# Nanobody design against an ArsR/SmtB family transcription factor

The target is a metalloregulator ArsR/SmtB family transcription factor from Bacteroidota.

Target sequence: MAKKSSGNLAEGRKILRALNHKLRLKLIKYIDKNKGTFVKKMYKDLKLEQSVTSQHLRILREAGIVTTQREGKNIRYFIDYDRVKFIIKRVDDFLD

Starting nanobody, numbered sequentially along the chain: QVQLVESGGGSVQAGGSLRLSCAASGQISRGFTIGWFRQAPGKEREGVAALYRFIGNTYYADSVKGRFTVSLDNAKNTVYLQMNSLKPEDTALYYCAAVNGFGIDALSPRAYDYWGQGTQVTVSA

Predicted structure:
Amino acid sequence: MAKKSSGNLAEGRKILRALNHKLRLKLIKYIDKNKGTFVKKMYKDLKLEQSVTSQHLRILREAGIVTTQREGKNIRYFIDYDRVKFIIKRVDDFLD
Amino acid sequence: QVQLVESGGGSVQAGGSLRLSCAASGQISRGFTIGWFRQAPGKEREGVAALYRFIGNTYYADSVKGRFTVSLDNAKNTVYLQMNSLKPEDTALYYCAAVNGFGIDALSPRAYDYWGQGTQVTVSA
């Protein structure tokens, strides 16, 4: 059973807000399709400014939707599939 | 606990179209991925298309990109596979499958927990 503390409710709202943006959904879909990727590939392929991309990735990381791994000078971004699954289940349980 | 019922199969000439339906019932949520798989006689089951309900991510095998489209009717818990420009090599038994969550292997049969019984699609030359 998921925790019901006030911290979990605030975290749930943060995740829902992070998902409520068309560009952030684009980034999530891109990272998922490429099985992890670098910021440069994202903003080049999606025709975005580097700073805009980095700002939205920070929002996704702070919400726990993406994680990072350092690979030399580069940082690879991944979807945290377990976290997304956990939060979506809690949203569904609440609505049902 | 999840039941999947496919429909819409049939026979069609090459170049034609069909729309398959997968009606899902039971303990299914927005966090599920629904996939379409197919198996031709003498071949292994292969992934065709999939859709993750909550975010709307879609996945396609290279052999069907541009011809097949997977879509969702949230109100009916039904996933559709629109198949256009059909070819004889698309002839197969088509299955609907479901799993809670999503990941890298959306087109792998091993990723899925629930399966329908299949609907036959036959494309003649």
């Amino acid at each position: 059973m998921a925790k019901k503390s006030s911290g979990n409710l605030a975290e749930g709202r943060k995740i829902l807000r992070a998902l409520n943006h068309k560009l952030r959904l684009k980034l999530i879909k891109y990272i998922d399709k490429n099985k992890g990727t670098f910021v440069k590939k994202m903003y080049k392929d999606l025709k975005l400014e580097q700073s805009v991309t980095s700002q939205h990735l920070r929002i996704l990381r702070e919400a726990g939707i993406v994680t990072t791994q350092r690979e030399g000078k580069n940082i690879r971004y991944f979807i945290d599939y377990d976290r997304v699954k956990f939060i979506i289940k809690r949203v569904d349980d609440f609505l049902d | 606990q999840v039941q999947l019922v496919e429909s819409g199969g049939g026979s069609v000439q090459a170049g034609g179209s069909l729309r398959l339906s997968c009606a899902a019932s039971g303990q299914i949520s927005r966090g599920f991925t629904i996939g379409w798989f197919r198996q031709a006689p003498g071949k292994e089951r292969e992934g065709v298309a999939a859709l993750y309900r909550f975010i709307g991510n879609t996945y396609y095998a290279d052999s069907v990109k541009g011809r097949f489209t997977v879509s969702l009717d949230n109100a009916k818990n039904t996933v559709y596979l629109q198949m256009n420009s059909l070819k004889p090599e698309d002839t197969a038994l088509y299955y609907c499958a479901a799993v809670n969550g999503f990941g890298i292997d959306a087109l792998s049969p091993r990723a899925y927990d629930y399966w329908g019984q299949g609907t036959q699609v036959t494309v003649s030359a």

Every structure and binding outcome described here is a computational prediction, not a measurement.

1. In the binder's CDR2 loop, Phe54 rests against target Leu19 and Ile88, and Ile55 against target Lys29. What do Phe54Leu and Ile55Val do together?

Result: The pair ranks far worse than the starting nanobody, which remains the working design. No reliable binding pose emerges. Both changes shrink hydrophobic side chains, but this step cannot separate their effects.

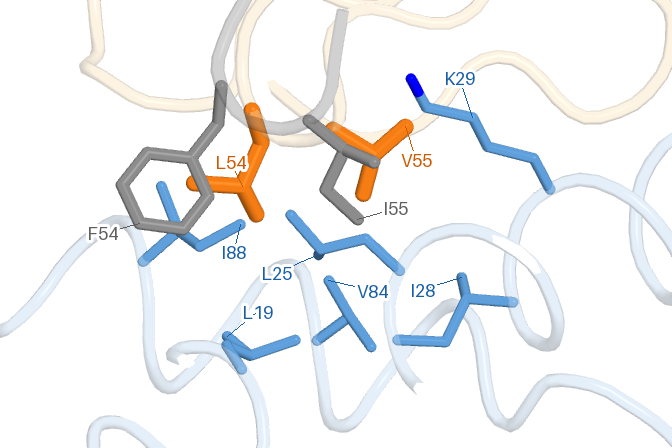
Phe54Leu and Ile55Val laid onto the earlier pose, with old side chains gray, new ones orange, and target residues including Leu19, Lys29 and Ile88 blue. These views use one predicted model apiece and draw its polar contacts as dashes; the description keeps to bonds found in a majority of the models.

2. How does Ile55Val fare alone, at the binder's contact with target Lys29?

Result: It is far inferior by the score, with no dependable pose. Losing one methyl group is enough, suggesting that isoleucine's reach matters for packing here.

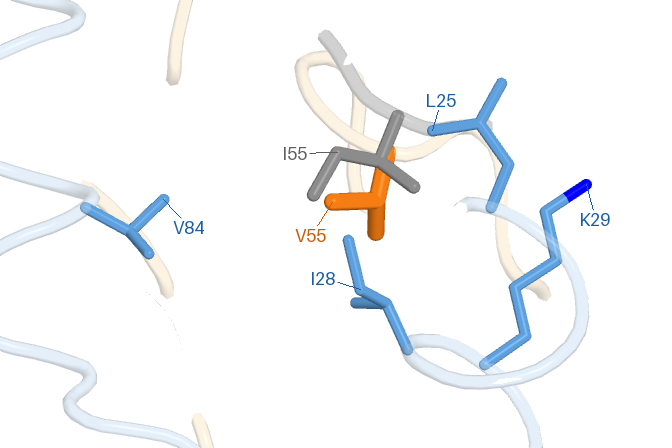
Ile55Val laid onto the earlier pose, near target Leu25, Ile28, Lys29 and Val84.

3. In CDR3, binder Asn100 lies against target Lys85 and makes a backbone hydrogen bond to it, while Ile104 grazes target Lys35. What follows from Asn100Glu with Ile104Pro?

Result: These changes are expected to enhance affinity greatly, and both enter the working design. Glu100 loses the hydrogen bond but lies against target Lys85 and Lys89, forming a salt bridge with the latter. Pro104 nestles against target Lys35 and Tyr81. Charge pairing and a stiffer loop may both help, though neither change is isolated here.

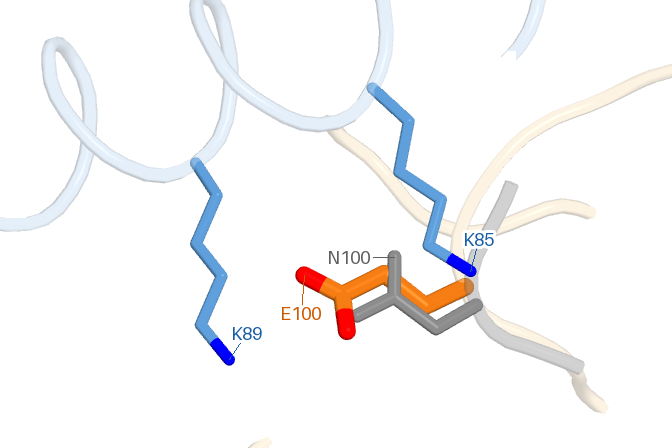
Asn100Glu beside target Lys85 and Lys89.

4. Binder Gly101, also in CDR3, only brushes target Lys85. What is the effect of Gly101Thr?

Result: The variant ranks far worse and cannot be placed confidently on the target. The loop may need glycine's small size or backbone freedom.

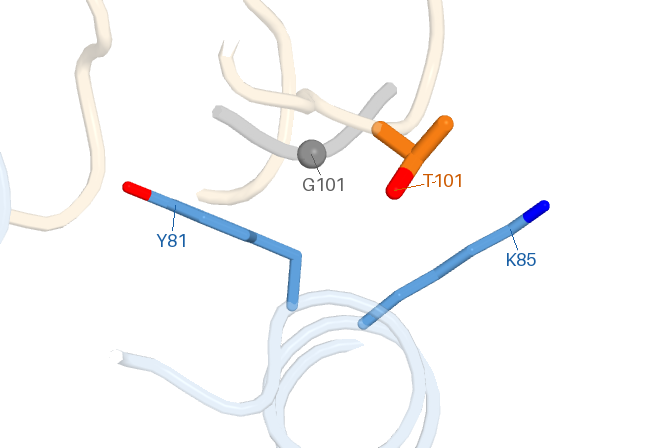
Gly101Thr near target Tyr81 and Lys85.

5. Binder Gly56 in CDR2 has marginal contact with target Lys29. How does Gly56Pro compare with the working design?

Result: By the score, it is far inferior. Pro56 still hardly reaches Lys29, although binder Asn57 now leans on that lysine. The contacts do not explain the drop; proline may strain the loop's backbone.

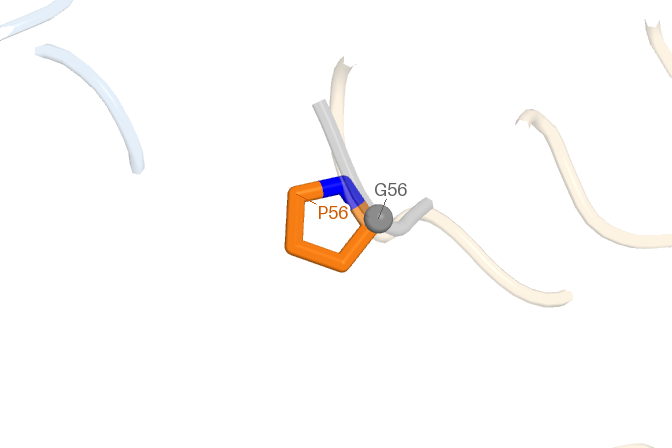
Gly56Pro, with no target residue close enough to draw.

6. In CDR1, binder Gly31 just reaches target Ile88. What happens with Gly31Glu?

Result: A large reduction in affinity is expected, and the pose is uncertain. Glutamate may be too bulky here, or poorly suited to hydrophobic Ile88 and the target's nearby acidic Asp92.

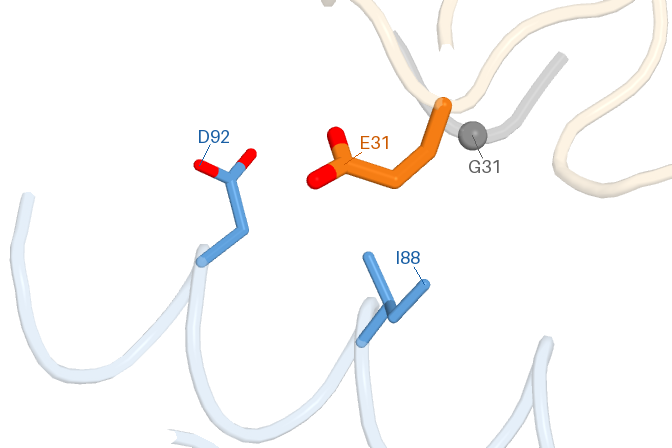
Gly31Glu near target Ile88 and Asp92.

7. Back at binder Gly56, which skims target Lys29, what does Gly56Arg do?

Result: The ranking is about level, so glycine stays. Arg56 also only skims Lys29, while binder Ile55 and Asn57 gain packing with target Leu25 and Lys29, respectively. Bulk seems tolerable, which points to backbone restriction as proline's problem.

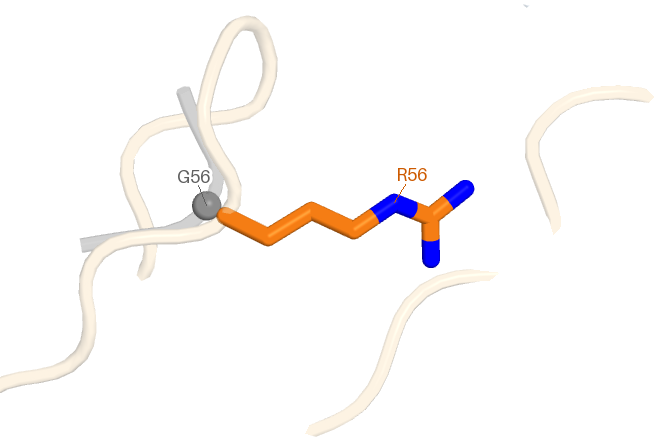
Gly56Arg, with no target residue near enough to show.

8. Binder Phe102 in CDR3 sits against target Asp32, Ile79 and Tyr81, and Pro104 against target Lys35 and Tyr81. How do Phe102Leu and Pro104Ile fare?

Result: They rank far worse, leaving no trustworthy pose. The cause could be the lost aromatic ring, the lost rigidity of proline, or both.

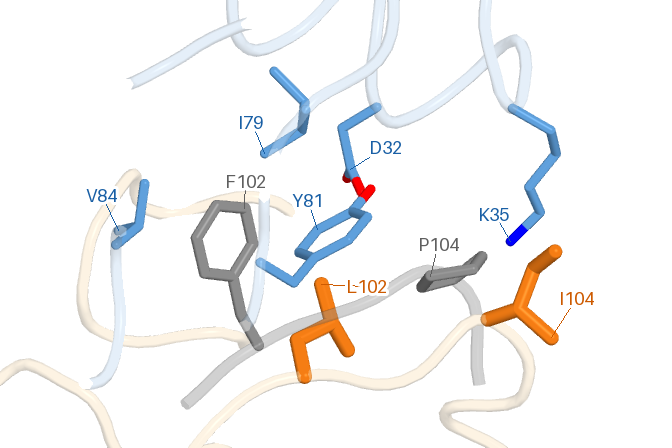
Phe102Leu and Pro104Ile among target Asp32, Lys35, Ile79 and Tyr81.

9. In CDR2, binder Tyr52 lightly touches target Val84 and Ile88, as Gly56 does target Lys29. What comes of Tyr52Glu with Gly56Leu?

Result: The combination is inferior by the score. Glu52 sits near target Asp32, a like charge, and Leu56 makes little contact. Binder Ile55 and Asn57 gain hydrogen bonds to Lys29, but binder Arg30 and Glu100 lose their salt bridges to target Asp92 and Lys89, and Phe54 leaves target Leu16. Repulsion is a plausible cause, though neither change is tested alone.

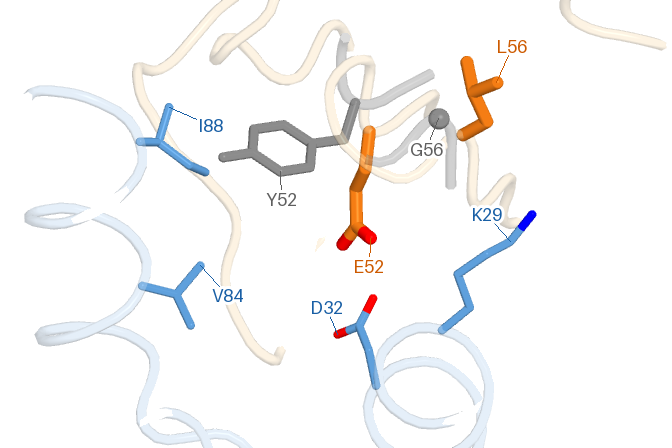
Tyr52Glu and Gly56Leu with target Lys29, Asp32, Val84 and Ile88.

10. Binder Asn57 and Tyr59 in CDR2 both hydrogen-bond to target Asp32, and Tyr59 also presses against it. What do Asn57Leu and Tyr59Phe do?

Result: They are expected to reduce affinity sharply, and no convincing pose appears. Neither new side chain can donate a hydrogen bond, which probably leaves the aspartate short of partners.

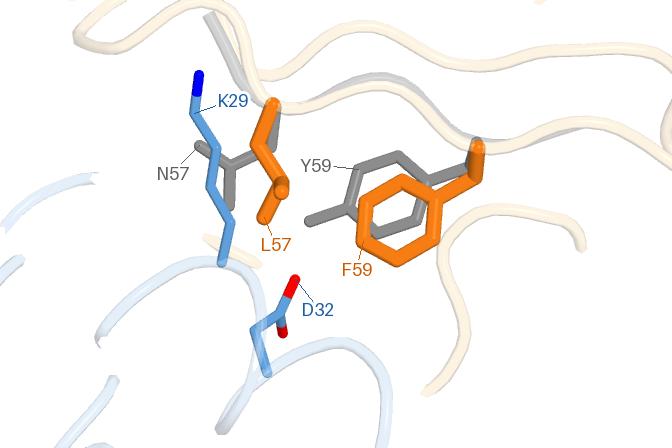
Asn57Leu and Tyr59Phe laid onto the earlier pose, beside target Lys29 and Asp32.

11. What if Tyr59Glu alone replaces the binder tyrosine that bonds to target Asp32?

Result: The design ranks far worse and lacks a reliable pose. Putting a negative charge where a donor faced the aspartate likely turns attraction into repulsion.

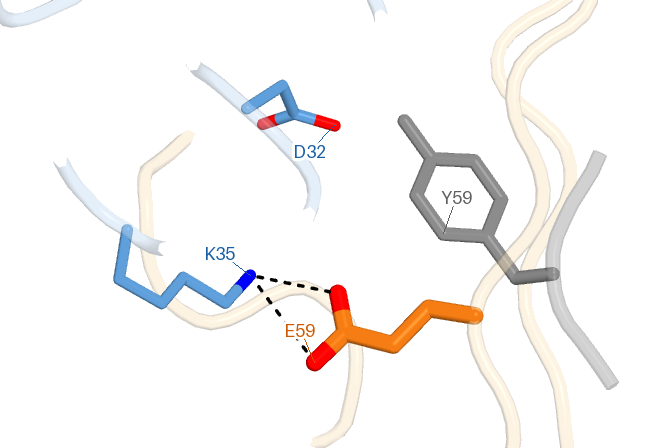
Tyr59Glu near target Asp32 and Lys35.

12. Binder Tyr52 grazes target Val84 and Ile88, while Pro104 rests on target Lys35 and Tyr81. How does Tyr52Met with Pro104Ile compare?

Result: It is far inferior by the score, and its placement is uncertain. Both pairs containing Pro104Ile fare badly, hinting that the proline matters, but the accompanying change could be responsible each time.

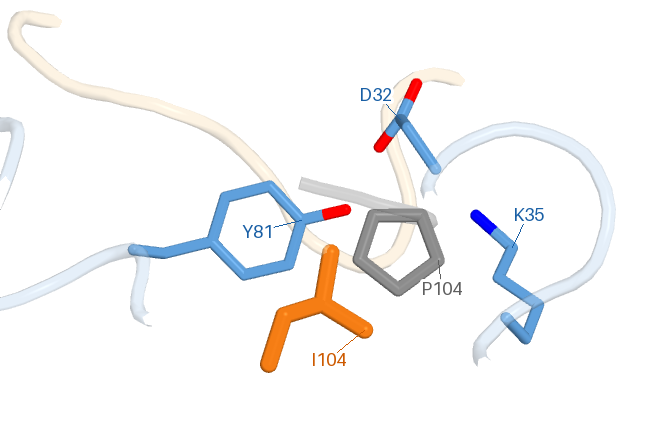
Pro104Ile with target Asp32, Lys35 and Tyr81.

13. With binder Asn57 bonded to target Asp32 and Pro104 against target Lys35 and Tyr81, what follows from Asn57Tyr and Pro104Met?

Result: Predicted affinity falls steeply, with no well-defined pose. Tyrosine may be too long to keep the hydrogen bond, or methionine may loosen CDR3.

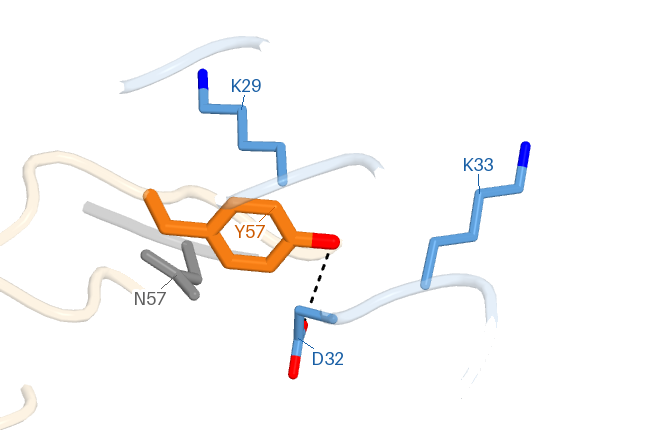
Asn57Tyr near target Lys29, Asp32 and Lys33.

14. Binder Tyr59 offers target Asp32 both packing and a hydrogen bond. What is the effect of Tyr59Thr?

Result: This change ranks far worse and yields no credible pose. Threonine keeps a hydroxyl but is probably too short to deliver it. Together with Tyr59Glu, this suggests that the position needs tyrosine's ring and reach as well as polarity.

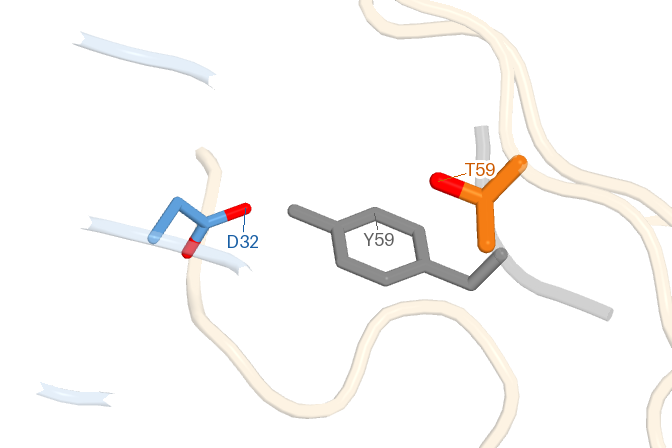
Tyr59Thr beside target Asp32.

15. In the working design, binder Phe54 contacts target Leu16, Leu19 and Ile88. How does Phe54Leu fare on its own?

Result: It is far superior by the score and joins the working design. Leu54 keeps the Leu19 and Ile88 contacts. Binder Arg30 now meets Leu16 and Ile55 reaches target Ile28, while Glu100 stops packing against target Lys85. The smaller side chain may let its neighbors settle against the target helices. Ile55Val probably explains step 1, although that design also lacks the CDR3 changes.

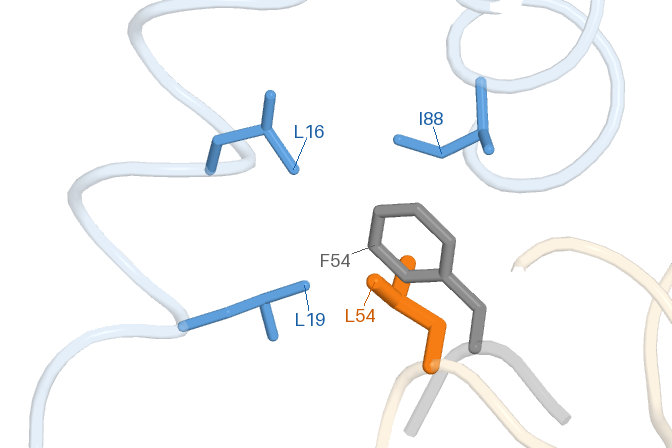
Phe54Leu among target Leu16, Leu19 and Ile88.

16. Binder Ala111 in CDR3 has no consistent contact with the target. What does Ala111Lys do?

Result: Expected affinity is essentially unchanged, and alanine is kept. Lys111 finds no steady partner either, which likely explains the indifference, although binder Ile55 loses its packing with target Ile28.

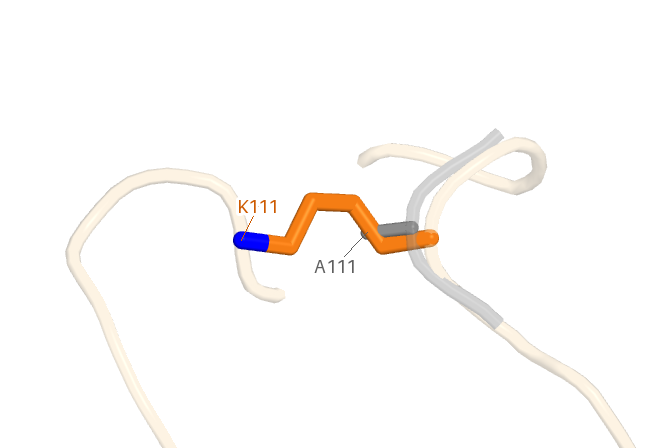
Ala111Lys, with no target residue close enough to appear.

17. Binder Tyr52 now brushes target Val84, and Ile55 lies against target Leu19, Ile28 and Lys29. What happens with Tyr52Trp and Ile55Val?

Result: The pair ranks far worse, and the pose shifts. Trp52 meets target Ile28, Asp32 and Tyr81, and binder Val55 and Asn57 hydrogen-bond to Lys29. However, Leu54 and Val55 both miss Leu19, and CDR1 loses packing with target Leu16 and Asp92. The new contacts apparently do not repay the losses. Since Ile55Val is harmful alone, tryptophan's own effect is unclear.

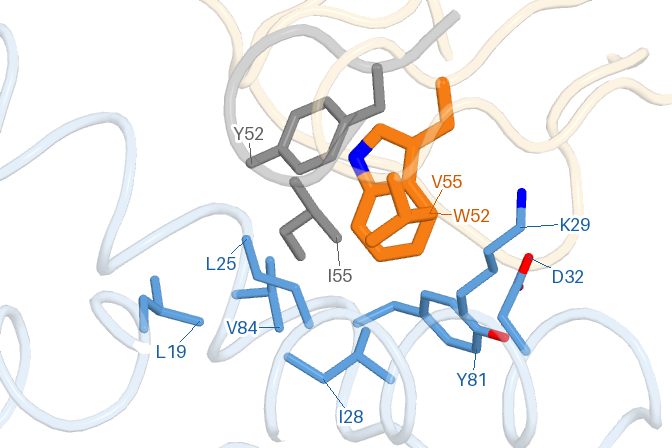
Tyr52Trp and Ile55Val with target residues including Leu19, Ile28, Lys29, Asp32 and Tyr81.

18. Binder Ser29 in CDR1 touches and hydrogen-bonds to target Asp92. How does Ser29Arg compare?

Result: It ranks better and is carried forward. Arg29 stays against Asp92 and forms salt bridges with target Asp93 and Asp96. Binder Gly31 gains a backbone hydrogen bond to Asp92, and Arg30 trades target Leu16 for packing with Ile88 and Asp92. Reaching this acidic patch seems to outweigh two costs: Arg29 lies near positively charged target Lys89, and binder Glu100 loses its salt bridge to that lysine.

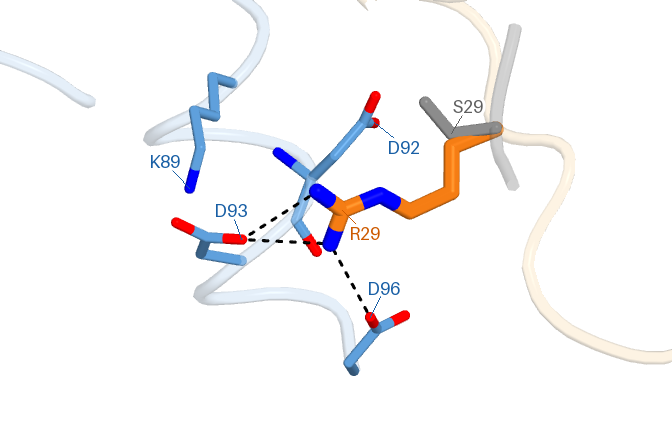
Ser29Arg beside target Lys89, Asp92, Asp93 and Asp96.

19. Binder Asn57 leans on target Lys29 and hydrogen-bonds to target Asp32. What is the effect of Asn57Gly?

Result: It is expected to reduce affinity greatly, and no reliable pose remains. This single change suggests that the asparagine side chain matters, although added loop flexibility could also contribute.

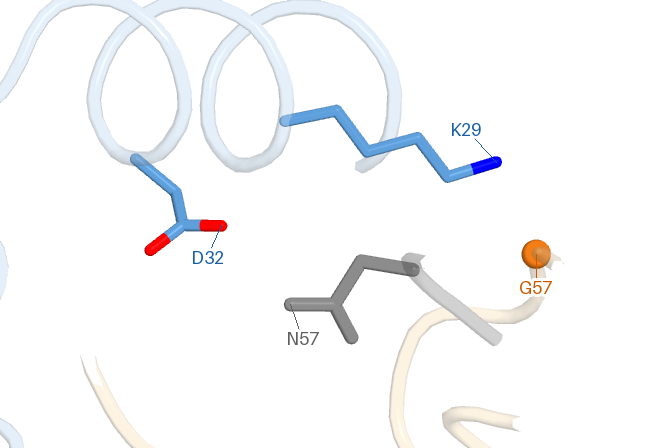
Asn57Gly near target Lys29 and Asp32.

The best design overall comes from step 18 and carries Ser29Arg, Phe54Leu, Asn100Glu and Ile104Pro. It ranks far better than the start, and its interface is predicted with confidence.

Final sequence: QVQLVESGGGSVQAGGSLRLSCAASGQIRRGFTIGWFRQAPGKEREGVAALYRLIGNTYYADSVKGRFTVSLDNAKNTVYLQMNSLKPEDTALYYCAAVEGFGPDALSPRAYDYWGQGTQVTVSA

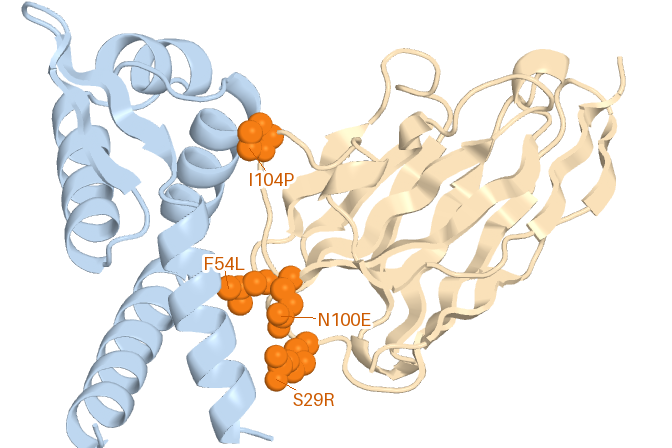
The whole final complex, with the target pale blue, the binder pale orange and the side chains that differ from the start as orange spheres.

The predictions favor a binder that engages this target with all three loops. In CDR1, they favor long, positive side chains, with Arg29 and Arg30 facing the target's Asp92, Asp93 and Asp96. In CDR2, aliphatic Leu54 and Ile55 suit the hydrophobic surface of target Leu19, Ile28 and Ile88, while Asn57 and Tyr59 supply hydrogen bonds to target Asp32. In CDR3, the favored combination is Glu100 against target Lys89, with aromatic Phe102 and rigid Pro104 around target Tyr81, although the evidence for these comes only from paired changes.

On the binder, the predictions argue against shortening Ile55, replacing the donors at 57 and 59, or placing acidic residues near the target's aspartates. They also favor keeping glycine at 31 and 101 and avoiding proline at 56, even though these positions make little direct side-chain contact.